# Side-chain changes in a nanobody against archaeal ribonuclease P protein component 1

The site addressed here, on archaeal ribonuclease P protein component 1, poses a problem of mixed chemistry. Its hydrophobic residues, which favor burial, lie among acidic side chains and loop backbone, which need polar partners when water is displaced. All structures and outcomes below are computed, not measured, with each effect judged by comparing predicted interfaces.

Target sequence: MGLQKHELIGLEVAIIRSTDPSLVGVRGKVIDETRNTLVVESSGREKRVPKRGTRFRFEVEGGVELDGRDIQYRPEDRIKKAR

Starting nanobody: QVQLVESGGGLVRPGGSLRLSCAASGSTSHIILYGWYRQAPGKQRELVARIFLYTVTTYADSVKGRFTISRDNAKNAVYLQMNSLKPEDTAVYYCNAVRNGGGFERYWGQGTQVTVSS

Residues are numbered sequentially along each chain, without an antibody numbering scheme. Each mutant is made from, and compared with, the parent, meaning the best design so far.

## 1. V98I

The CDR3 change V98I leaves the predicted likelihood of binding about the same. Isoleucine rests against target E61 as valine does, and its extra carbon finds no new partner. The parent is kept.

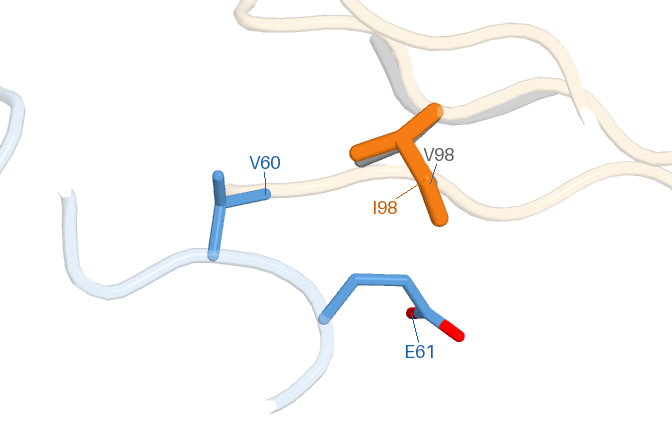
V98I beside target V60 and E61, with the old side chain gray, the new one orange and target residues blue. The close-ups each come from a single predicted structure, whose polar contacts are dashed; the text follows the consensus of the predictions, so the two can differ.

## 2. I32V

With I32V in CDR1, the nanobody is about as likely to bind, by the model. The shorter side chain still meets target E7 but no longer reaches L11, a loss that appears tolerable. I32 stays.

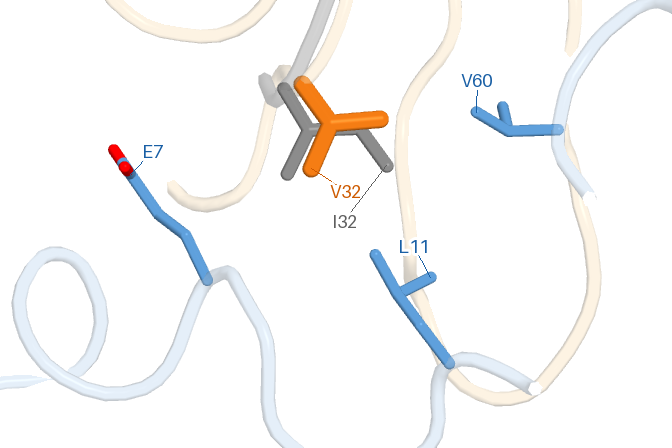
I32V with target E7, L11 and V60.

## 3. F104Q

F104Q, in CDR3, makes binding more likely in the model. Glutamine preserves phenylalanine's packing against target L11 and V60 and adds a hydrogen bond to the backbone of E59. Its methylenes plausibly cover the hydrophobic surface while its amide supplies a polar partner that the ring cannot. This mutant becomes the parent.

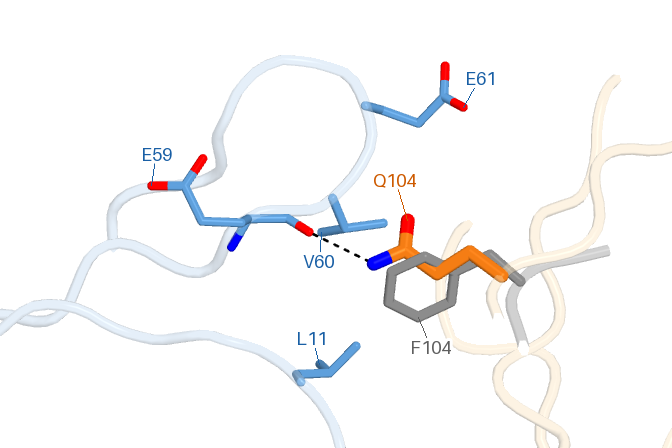
F104Q with target L11, E59, V60 and E61.

## 4. L33H

The model finds the CDR1 mutant L33H less likely to bind. Leucine lies against target V60 and E61, whereas histidine retains only E61. A flat, polar ring is probably a poorer neighbor for valine, and L33 is retained.

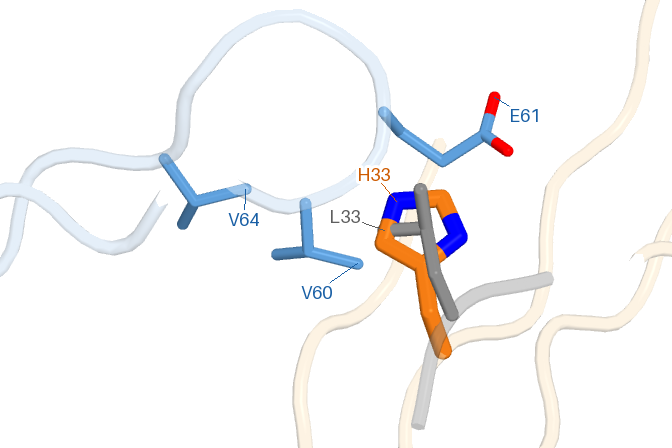
L33H with target V60, E61 and V64.

## 5. V98I with Q104 present

Repeated on the current parent, V98I leaves the modelled chance of binding essentially level. Valine now touches target V60 as well as E61, and isoleucine simply does the same. The change is not adopted.

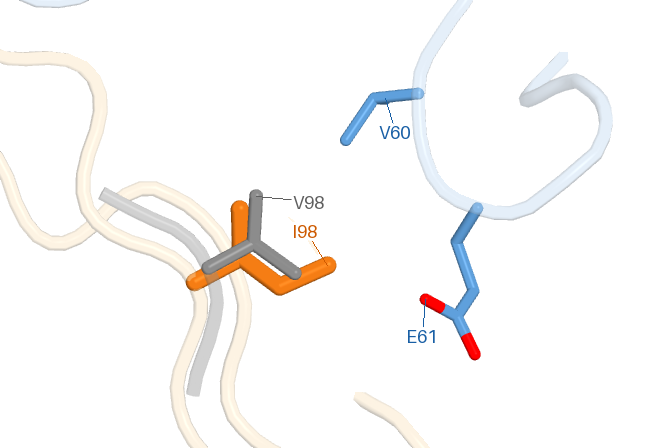
V98I with target V60 and E61.

## 6. H30R

The CDR1 change H30R yields a nanobody that is more likely to bind, by the model. In the parent, histidine only grazes target H6 and E7. Arginine hydrogen-bonds to the backbone of target L3, H6 and I9 and lies along L3 and Q4. Its reach and its donor-rich guanidinium group seem well suited to the carbonyls of this loop. The new parent carries R30 and Q104.

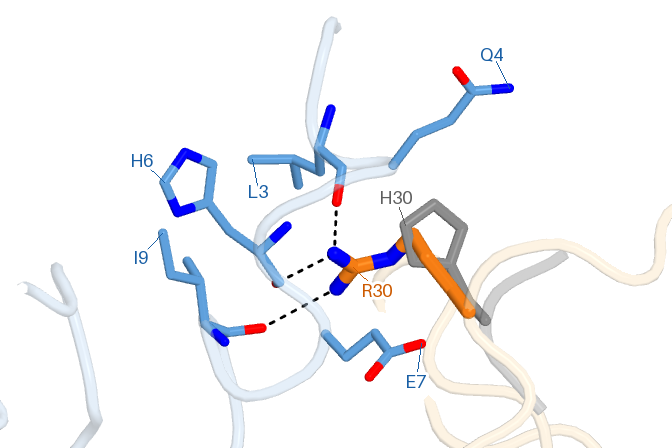
H30R with target L3, Q4, H6, E7 and I9.

## 7. F52L

Binding becomes less likely, by the model, with F52L in CDR2. Phenylalanine spans a hydrophobic patch formed by target L8, F58, V64 and L66, while leucine reaches only V64 and L66. Hydrophobicity alone appears insufficient without the ring's shape, so F52 stays.

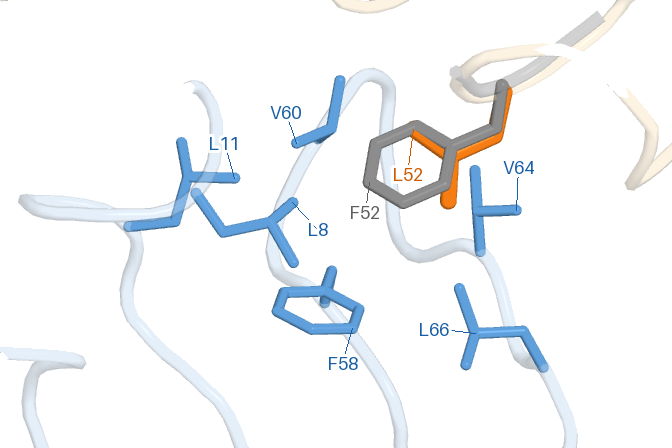
F52L with target L8, F58, V64 and L66.

## 8. R106G

R106G, in CDR3, lowers the predicted likelihood of binding. Arginine packs against target E61 and forms a salt bridge with it, whereas glycine makes no lasting contact. Nanobody I32 and L33 also leave target V60, so the cost may extend beyond the lost charge pair. The parent is unchanged.

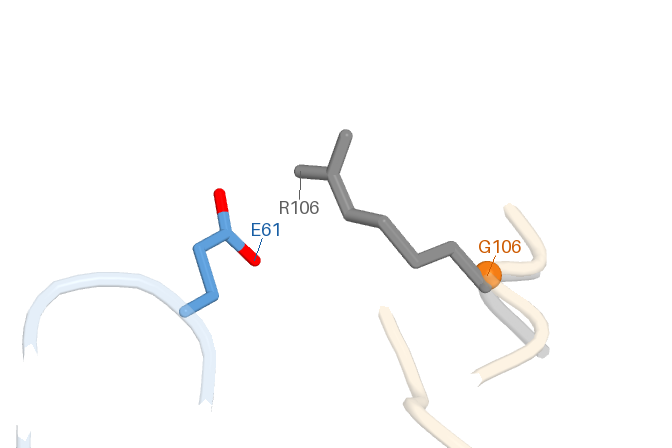
R106G with target E61.

## 9. N100Q

The CDR3 mutant N100Q is far less likely to bind, according to the model. Asparagine hydrogen-bonds to the backbone of target E7 and I9. Glutamine loses those bonds, keeping only the packing against target L11, and nanobody R30 loses its bond to target L3. The extra methylene probably carries the amide out of position. N100 is kept.

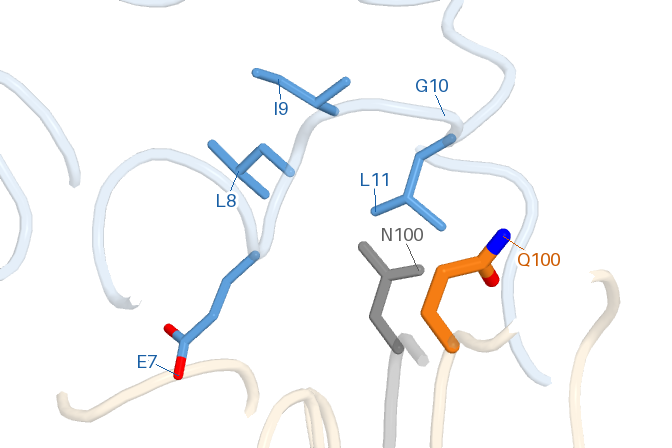
N100Q with target E7, I9 and L11.

## 10. N100D

For N100D, the model makes binding much less likely. Aspartate also touches target L11 without bonding to the E7 and I9 backbone, and a new hydrogen bond from nanobody Y37 to target E61 does not compensate. Aspartate matches asparagine in size, but its carboxylate cannot donate to carbonyls. The position seems to need both the length and the amide of asparagine, which stays.

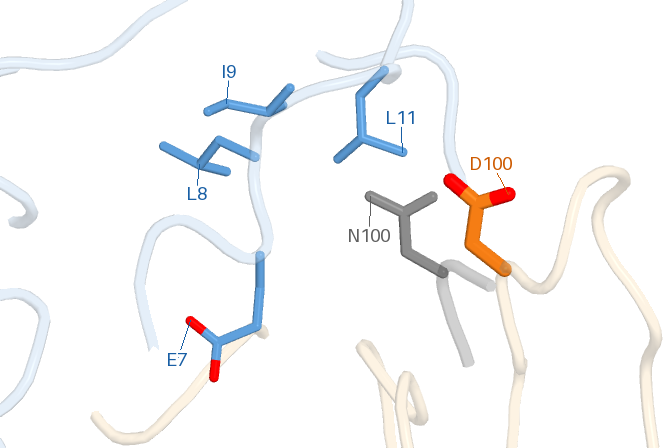
N100D with target E7, I9 and L11.

## 11. I32L

I32L leaves the nanobody less likely to bind in the model. Isoleucine in this parent contacts target E7, L11 and V60, and leucine gives up V60. Nanobody Y54 also loses packing against target E7 and R78. Since valine was tolerated on an earlier parent, branching at the β-carbon may matter more than size. I32 remains.

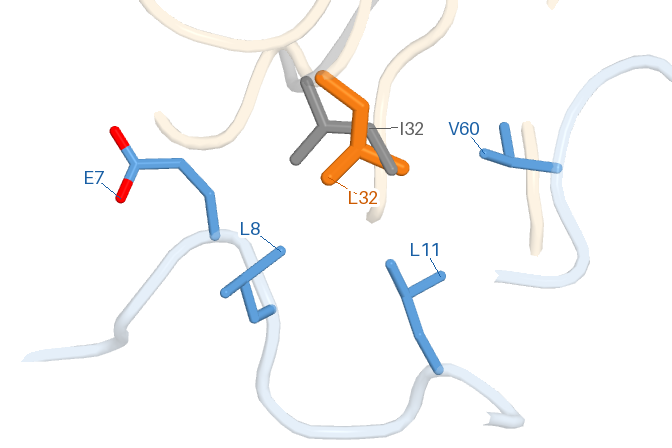
I32L with target E7, L11 and V60.

## 12. F52W

By the model, F52W is far less likely to bind. Tryptophan keeps phenylalanine's partners and adds target V60, but its neighbors suffer. Nanobody R50 loses its bond to the target G63 backbone, V56 leaves target L66, and R106 stops packing against target E61. The larger ring may crowd the interface, and it is not retained.

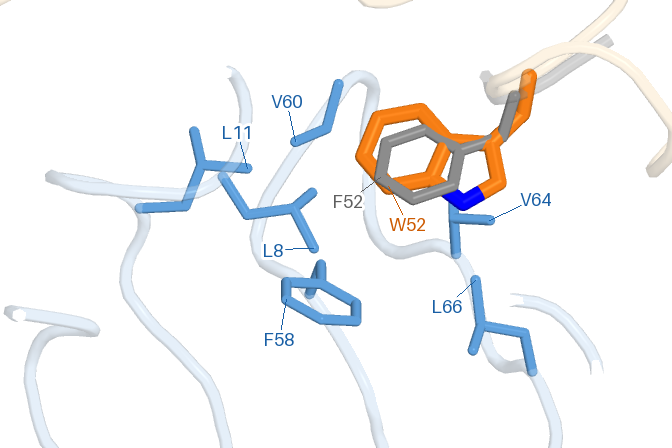
F52W with target L8, F58, V60, V64 and L66.

## 13. F52A

The model rates F52A as less likely to bind. Of the target's hydrophobic patch, alanine touches only V64. Nanobody L53 picks up target F58 and V64, perhaps partly filling the vacancy, but R50 loses its bond to target G63. The parent stands.

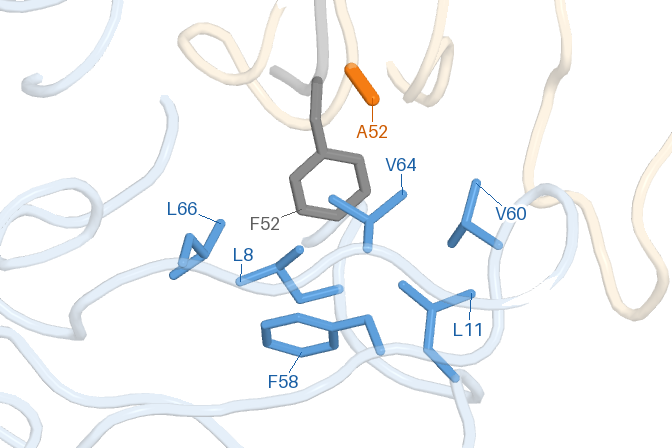
F52A with target L8, F58, V64 and L66.

## 14. F52Y

With F52Y, the predicted likelihood of binding falls sharply. Tyrosine hydrogen-bonds to the target E61 backbone but keeps only V64 from the hydrophobic patch. Nanobody R50 gains a salt bridge to target E61 while losing its G63 bond, and Y54 separates from target E7. Satisfying the hydroxyl may pull the ring out of its seat. F52 is kept.

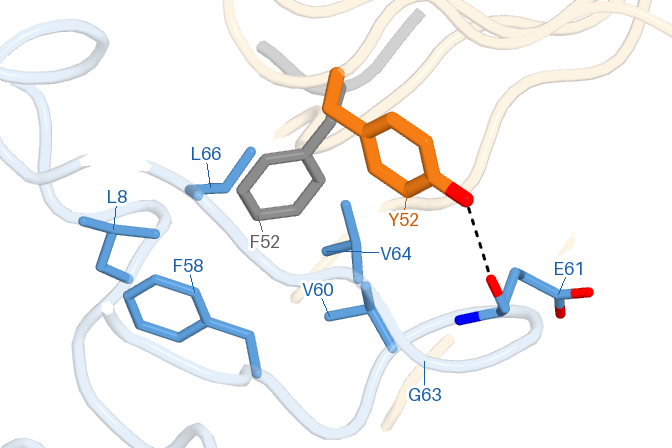
F52Y with target L8, F58, E61, V64 and L66.

## 15. R30T

R30T makes the nanobody less likely to bind, by the model. Arginine's bonds to the backbone of target L3, H6 and I9 disappear, and threonine holds no stable contact. Though polar, it is presumably too short to reach the loop, so R30 stays.

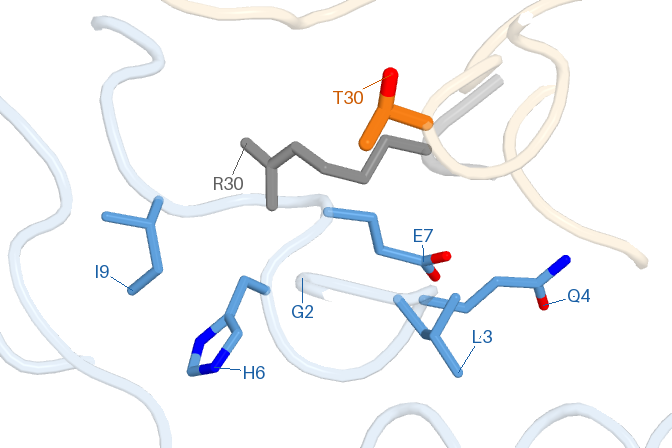
R30T with target L3, Q4, H6 and I9.

## 16. F52D

The mutant F52D is much less likely to bind in the model. No reliable pose emerges, so its contacts cannot be described. Burying a carboxylate among target L8, F58, V64 and L66 would be expected to be costly. The change is discarded.

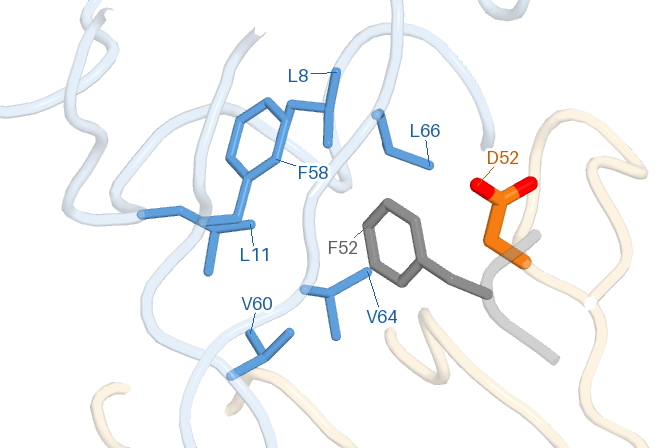
F52D with target L8, F58, V64 and L66.

## 17. L53G

The CDR2 change L53G makes binding far less likely, by the model. Leucine sits against target E7 and L8, while glycine has no persistent contact. Hydrogen bonds from nanobody Y54 to target E7 and from R30 to target L3 also vanish, suggesting that leucine helps to position its neighbors. L53 is retained.

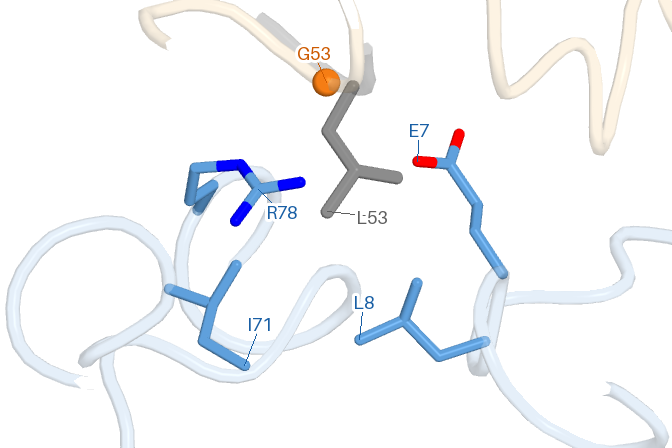
L53G with target E7, L8, I71 and R78.

## The resulting design

The best design carries F104Q and H30R. By the model it is far more likely to bind than the starting nanobody, although confidence in its interface is only moderate.

Final nanobody: QVQLVESGGGLVRPGGSLRLSCAASGSTSRIILYGWYRQAPGKQRELVARIFLYTVTTYADSVKGRFTISRDNAKNAVYLQMNSLKPEDTAVYYCNAVRNGGGQERYWGQGTQVTVSS

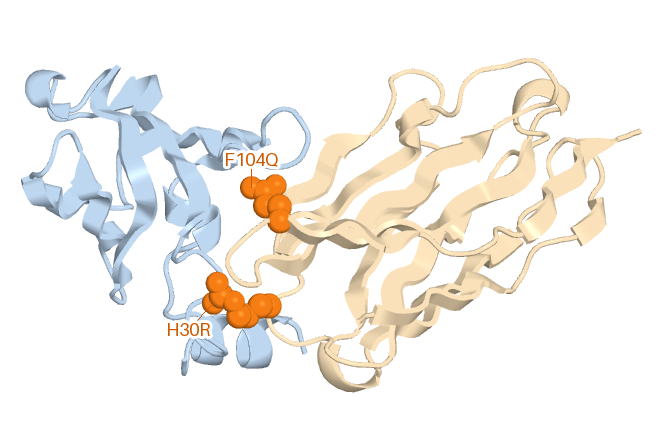
The final complex, with the target pale blue, the nanobody pale orange and the side chains that differ from the start as orange spheres.

## What this target wants from a binder

The predictions favor a closely fitted hydrophobic center. Phenylalanine at nanobody position 52 covers target L8, F58, V64 and L66, supported by leucines at 33 and 53 and a β-branched residue at 32. Position 98 accepts valine or isoleucine.

Around that center, they favor polar side chains able to reach target backbone: arginine at 30 for L3, H6 and I9, asparagine at 100 for E7 and I9, and glutamine at 104 for E59. Arginine at 106 pairs with target E61. Nanobody R50, Y54 and V56 also make contacts, but are untested by substitution.

The predictions argue against shrinking, enlarging or adding polarity to F52, lengthening or charging N100, and truncating R30, L53 or R106. They also disfavor histidine at 33 and leucine at 32. An added contact appears to help only when the surrounding interactions survive it.